# Side-chain requirements for a minibinder against an archaeal fibrillarin-like methyltransferase

A loop tyrosine, met by both helices of the binder, is the most distinctive residue of this site on the archaeal fibrillarin-like rRNA/tRNA 2'-O-methyltransferase. The binding effects described here, like the structures, are inferred by computation and have not been observed.

Target sequence: MNSSKYFGVYQKGKSLYTKSLVKGQVVYGETIDGEFREWVAKRSKLGAALMNGLKLFPFKEDTITLYLGASSGTTCSHLSDICTKGMIFGVELAPRIFYKFVELAKTRPNLYPILESANDVEKYAYVPPADVVFQDISQKDQVRLFIKNCEVFLKKEGYGILAVKSRSIDVTKPPIKIFNQVRQELSQKYEIVDEKRLEPFEKDHVLFLIKKKK

Starting minibinder, 68 residues: MSPEEIFIELLEFFQKKLDNLLARLEKRSDKGYTPEAIERLRKFLRNKGPEYVFRVAAEIVEALEKEQ

Predicted complex (target, then binder):
Amino acid sequence: MNSSKYFGVYQKGKSLYTKSLVKGQVVYGETIDGEFREWVAKRSKLGAALMNGLKLFPFKEDTITLYLGASSGTTCSHLSDICTKGMIFGVELAPRIFYKFVELAKTRPNLYPILESANDVEKYAYVPPADVVFQDISQKDQVRLFIKNCEVFLKKEGYGILAVKSRSIDVTKPPIKIFNQVRQELSQKYEIVDEKRLEPFEKDHVLFLIKKKK
Amino acid sequence: MSPEEIFIELLEFFQKKLDNLLARLEKRSDKGYTPEAIERLRKFLRNKGPEYVFRVAAEIVEALEKEQ
């Protein structure tokens, strides 16, 4: 098991791993190798972006993350392993799936589940300024939601990560046109640091990494 | 677990989580947390915390009962 270029991320063969915060815990059926849990790229858009060579990984031991679209917490569990002295505030709208995230958070002190719509930023306004805002929400207006949350919560010089499914925005256009439109929208407010297609792990997906200048 | 037991467990979980968050923010005021953020959380806990915790626990139990 060797260190990767990404803080807190390890590699063995062609697989990525994180050092588990909770020894022996299996969260989503992933392989356990001693103290390490496999980060399965087909189950995590961030994991897929790392496999595809994301230029900059903005997570550190003490990072505060606002994670929009936390679902059952698959990706958050790996961030929980990495940000051992930080906090991950996971926002999820669907109560049934959210309950799985709550169960995960019972054993992981750095996970803070929030049952709200990502549009209702005032309802979780107690969340402290975030070093990273991550969004994985498949809605037509996802870019507006992302910008709204970044403007409220993202620290100056902080990083935003937006996972985009082109078909959630407009199925009638080629994915490349949708990604160009999203890039243009984001670049009006933020510096685009990186952009990674998520194939072969996710079809018609891209992940944008942005930096908030002010 | 019964719906009542799940509900009580969720109330306890969220109350503990929010109390823990406040304690962490107070310890880390010099590590990027602002007094304004800490005060926002104190106001939330004082004014809306119990209502929030109750609502979230109820929504989860309700969703679990519908889907089995």

That tyrosine, target Tyr126, lies beside strands carrying Phe89, Tyr112 and Leu115, and the site continues onto a helix bearing Phe98, Tyr99 and Val102. Each mutant is built on the running best, initially the starting design, and compared with it. A substitution is carried forward only if it improves predicted binding.

## The second helix and the hydrophobic face

For A37L, the predicted binding verdict is neutral. Binder Ala37, in the second helix, has no stable partner, whereas leucine reaches target Pro129. Binder Asn20 and Arg24 meanwhile lose contacts with target Tyr112 and Met87, respectively, which may offset the gain.

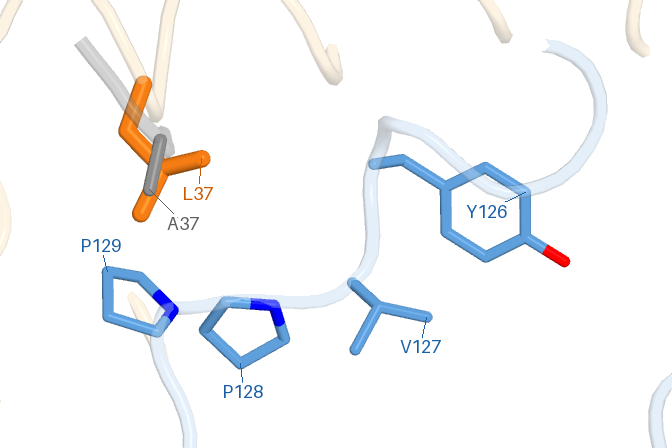
A37L near target Tyr126 to Pro129, with the old side chain gray, the new one orange and target residues blue. These views use one predicted model apiece and draw its polar contacts as dashes; the text counts only contacts that most of the models share.

Modelled binding after V56P is about the same. Proline rests against target Leu115 as valine does, and although it usually strains a helix, no net cost appears here. Elsewhere, binder Lys31 gains a salt bridge to target Asp62, while binder Leu25 leaves target Met87.

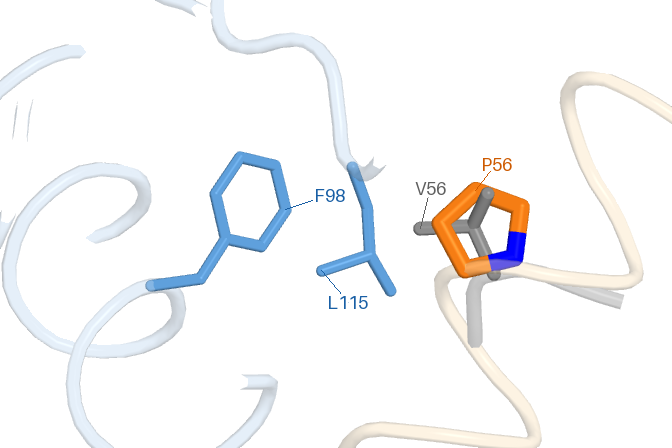
V56P beside target Phe98 and Leu115.

If F14W goes ahead, the running best is expected to remain the better binder. Phe14, in the binder's first helix, lies against target Phe98 and Val102; tryptophan loses both and only grazes target Tyr126. The larger indole probably does not fit this hydrophobic space.

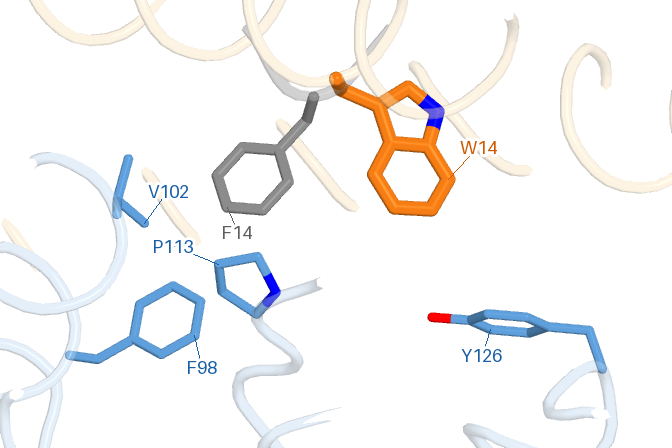
F14W among target Phe98, Val102, Pro113 and Tyr126.

Looking at I60Y, the computed verdict is unfavorable. Ile60, in the binder's second helix, touches target Phe98 and Tyr99. Tyrosine keeps Tyr99 but exchanges Phe98 for target Arg96, which loses its contact with binder Ala63. A compact aliphatic group seems better suited to this aromatic surface.

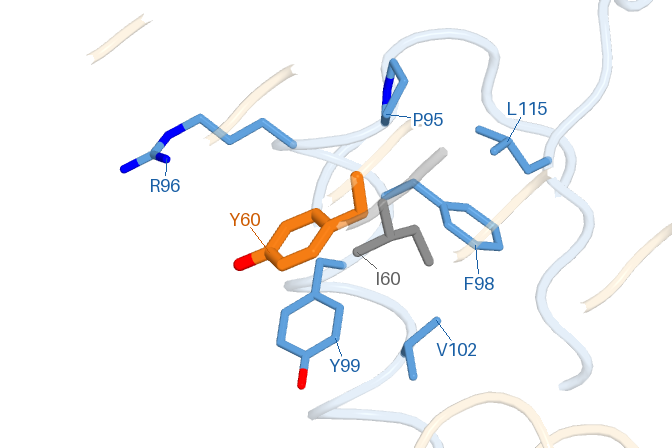
I60Y with target Arg96, Phe98, Tyr99 and their neighbors.

Binding after F13R is predicted to be far weaker. From the first helix, binder Phe13 nestles among target Val102, Ala105, Lys106 and Pro113. The mutant cannot be placed reliably, so its contacts are unknown, but a positive charge in a largely nonpolar site beside a lysine is plausibly costly.

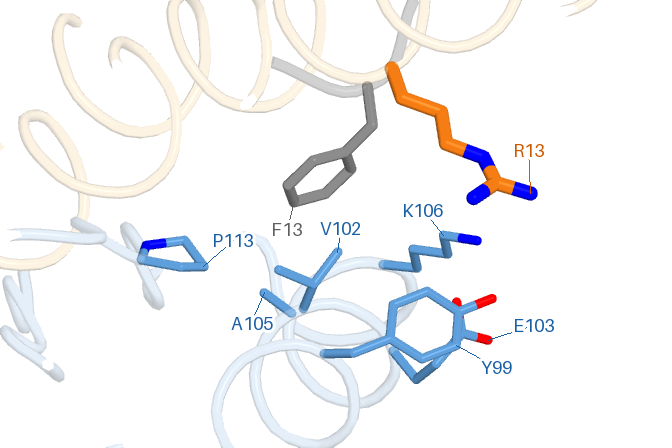
F13R, superimposed on the earlier design's pose, near target Val102, Ala105, Lys106 and Pro113.

## Polar positions and their aromatic neighbors

With R40A, the running best is expected to be matched as a binder. Arg40, in the binder's second helix, only brushes target Ala125 and Tyr126, and alanine makes no lasting contact. In this design there is apparently little to lose.

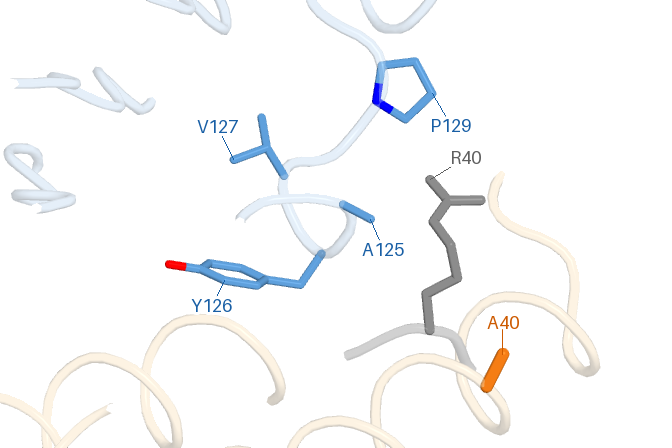
R40A beside target Ala125, Tyr126, Val127 and Pro129.

For N20R, the predicted verdict is favorable, and this mutant becomes the running best. Asn20, in the binder's first helix, hydrogen-bonds to target Tyr112. Arginine has no stable partner, and binder Leu25 also loses its contact with target Met87. The contacts do not explain the improvement.

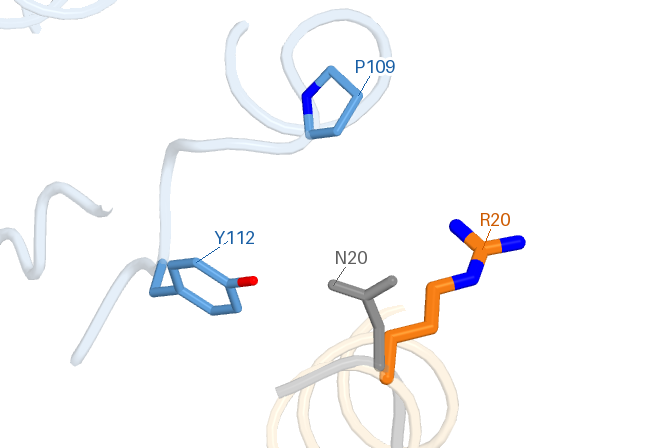
N20R near target Pro109 and Tyr112.

Computed binding after E9D is essentially unchanged. At this first-helix position, either acid forms a salt bridge with target Lys106 while sitting near the like charge of target Glu103. The shorter side chain seems to preserve the balance of attraction and repulsion.

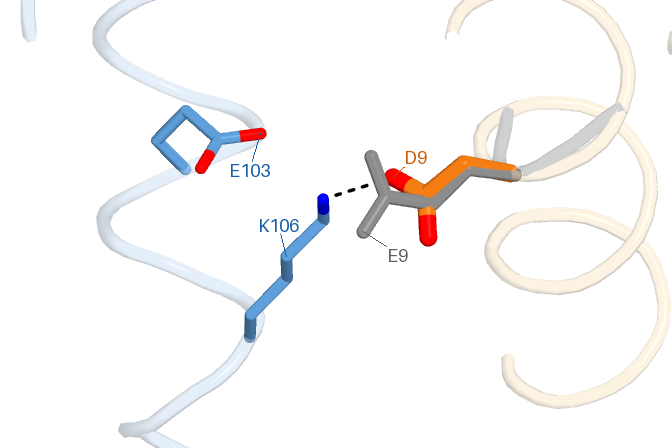
E9D with target Glu103 and Lys106.

If F13Q is made, the running best is predicted to stay the stronger binder. Glutamine touches target Lys106 and hydrogen-bonds to the backbone of Val102, but gives up the ring's nonpolar contacts with target Val102, Ala105 and Pro113. Binder Leu25 regains target Met87, while binder Leu18 loses target Tyr126. Together with F13R, this suggests that polar groups replace the hydrophobic ring poorly.

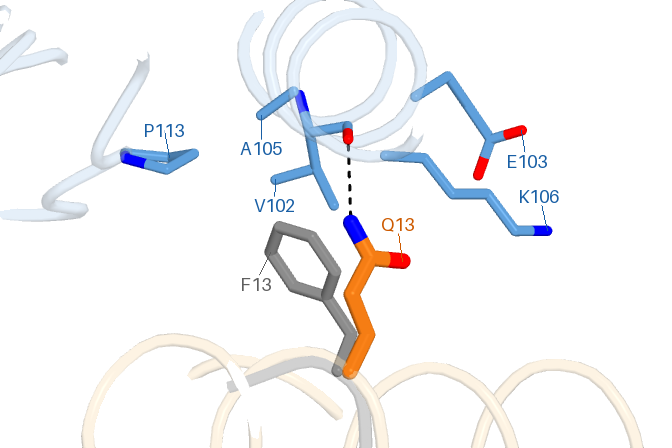
F13Q among target Val102, Ala105, Lys106 and Pro113.

## Along the target's strands

Looking at Y52L, the modelled verdict is neutral. Binder Tyr52, in the second helix, hydrogen-bonds to the backbone of target Leu115 and leans on Glu116; leucine meets target Tyr126 instead. Binder Arg28 gains a hydrogen bond to the backbone of target Asp62, and binder Arg40 loses one to target Ala125. These exchanges may cancel.

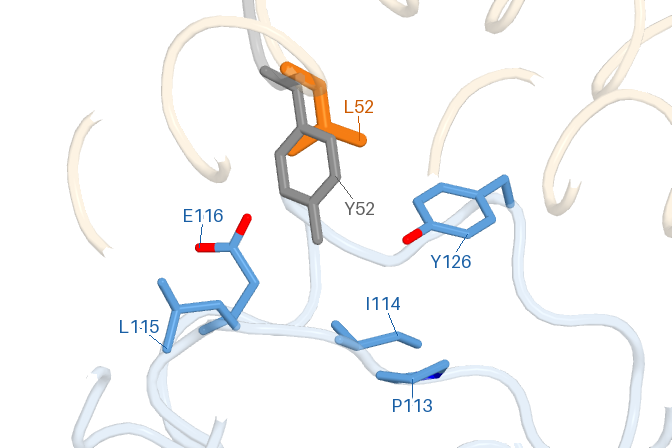
Y52L near target Leu115, Glu116 and Tyr126.

Predicted binding after Y52H is about the same. Histidine only skims target Glu116 and lacks the backbone hydrogen bond. Since nothing visibly compensates, the tyrosine's contacts probably contribute little.

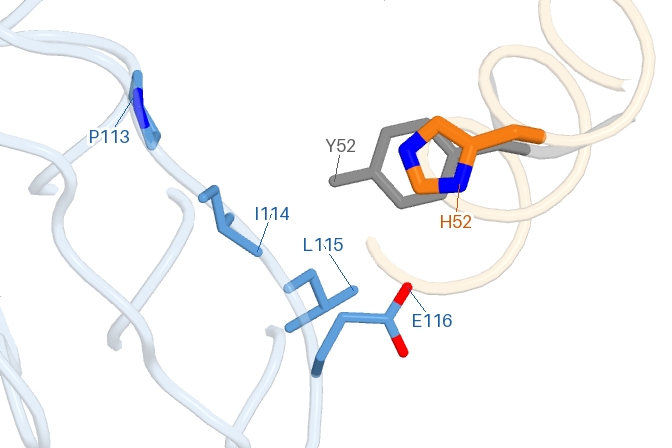
Y52H alongside target Pro113 to Glu116.

If L21Q goes ahead, the running best is expected to be outperformed, so the substitution is carried forward. Leu21, in the binder's first helix, contacts target Phe89, Tyr112 and Tyr126. Glutamine retains Phe89 and hydrogen-bonds to the backbone of Tyr126, which a leucine side chain cannot do. Neighboring binder Arg20 now settles against target Pro109 and Tyr112 and bonds to the Pro109 backbone. The benefit may come from the amide's new bond, the repositioned arginine, or both.

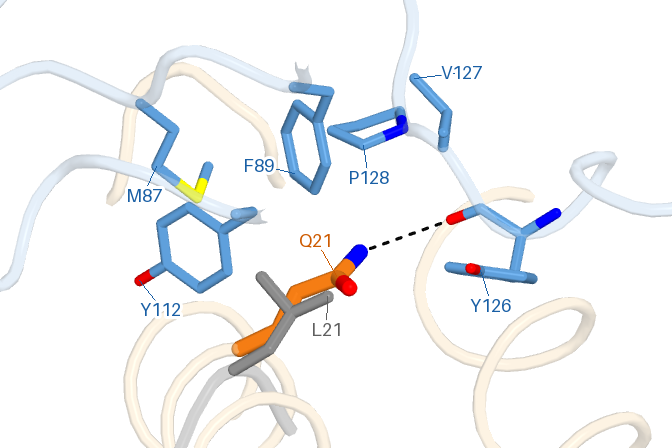
L21Q with target Phe89, Tyr112, Tyr126 and nearby residues.

For R20Q, the computed verdict is neutral. Glutamine makes only glancing contact with target Pro109 and Tyr112, losing the arginine's hydrogen bonds, and binder Lys17 loses its hold on target Ala105 and Arg108. These losses carry no evident cost, which suggests that the gain from L21Q does not rest mainly on the arginine's contacts.

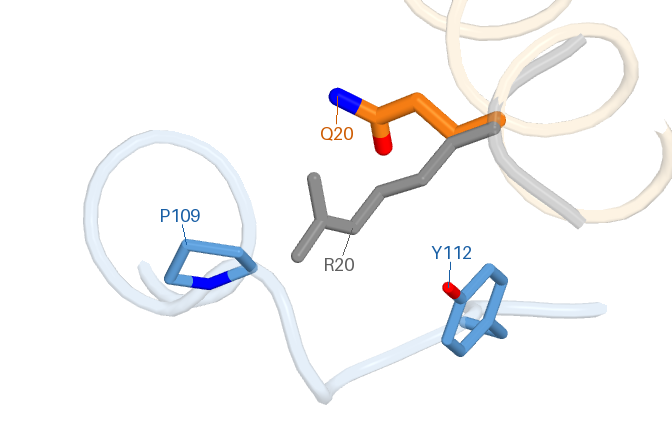
R20Q beside target Pro109 and Tyr112.

## The binder's C-terminus and connecting loop

Modelled binding after L64W is little changed. Leu64, late in the binder's second helix, rests on target Tyr99. Tryptophan scarcely engages that ring, and binder Leu10 also loses touch with it, so these contacts appear dispensable.

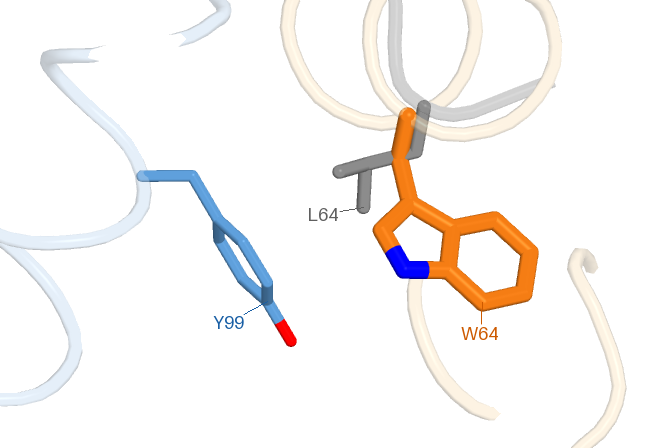
L64W next to target Tyr99.

If E67A is made, the mutant is predicted to match the running best. Near the binder's C-terminus, alanine still touches target Arg96 but cannot form the glutamate's salt bridge. An ion pair at a helix end may be worth little because water competes for both charges.

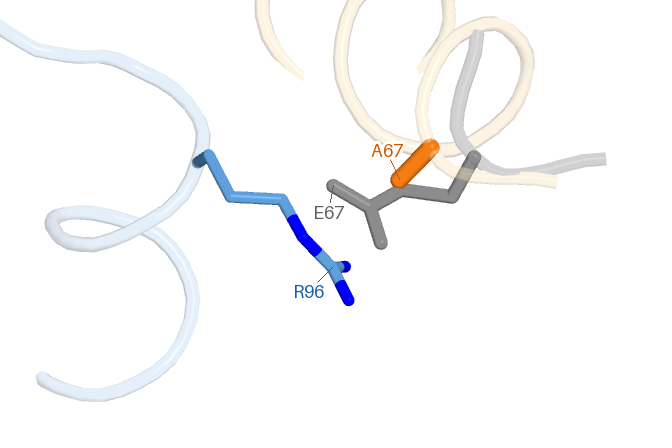
E67A next to target Arg96.

Looking at K31L, the predicted verdict is unfavorable. Lys31, in the binder's loop, forms salt bridges with target Asp62 and Asp131, whereas leucine lies against target Pro129 and Lys155. Other contacts rearrange: binder Gln21 and Leu25 gain some, while Leu18, Arg24 and Ala37 lose some. The new nonpolar contacts apparently fail to repay the lost charge pairing and the accompanying shifts.

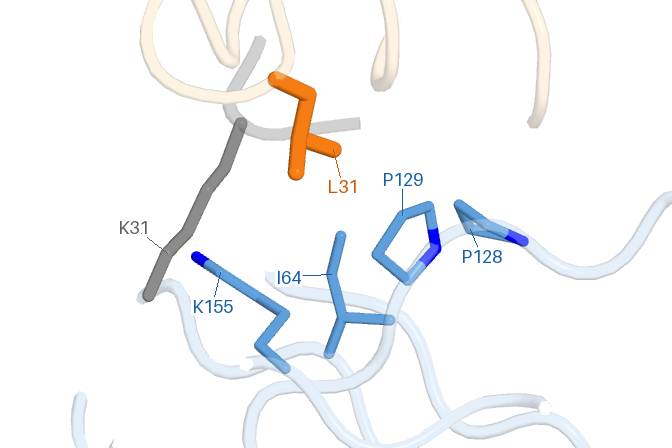
K31L, with the old binder superimposed on the new pose, near target Ile64, Pro128, Pro129 and Lys155.

## The interface as a whole

The best design overall is N20R+L21Q, which is predicted to bind far better than the starting design and has a confidently modelled interface.

Final sequence: MSPEEIFIELLEFFQKKLDRQLARLEKRSDKGYTPEAIERLRKFLRNKGPEYVFRVAAEIVEALEKEQ

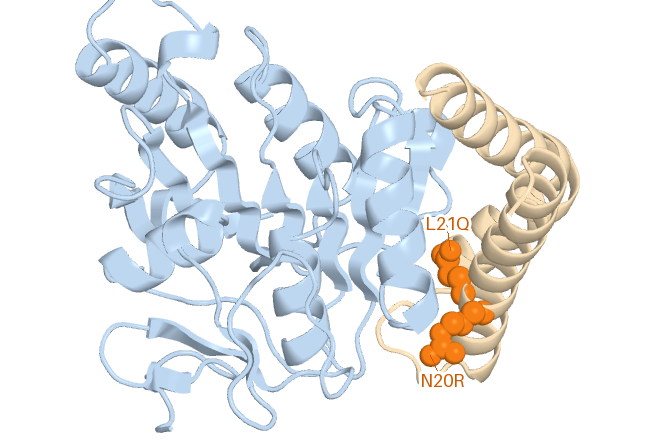
The final complex, with the target pale blue, the binder pale orange and the side chains of N20R+L21Q as orange spheres.

The predictions favor a closely fitted hydrophobic center, with binder Phe13, Phe14 and Ile60 covering the target surface around Phe98, Tyr99, Val102 and Pro113. At target Tyr126, they favor a glutamine at binder position 21 that can bond to the backbone, while binder Leu18, Leu41 and Phe44 supply nonpolar contacts that remain untested. In the binder's loop, they favor a positive Lys31 facing target Asp62 and Asp131. At binder position 20, arginine is preferred to asparagine for unclear reasons, and glutamine does about as well once Gln21 is present.

Binder positions 9, 37, 40, 52, 56, 64 and 67 tolerate the substitutions tried, without predicted gain. The changes to avoid, on these predictions, are charged or polar residues at position 13, bulkier aromatics at 14 and 60, and a hydrophobic replacement for the lysine at 31.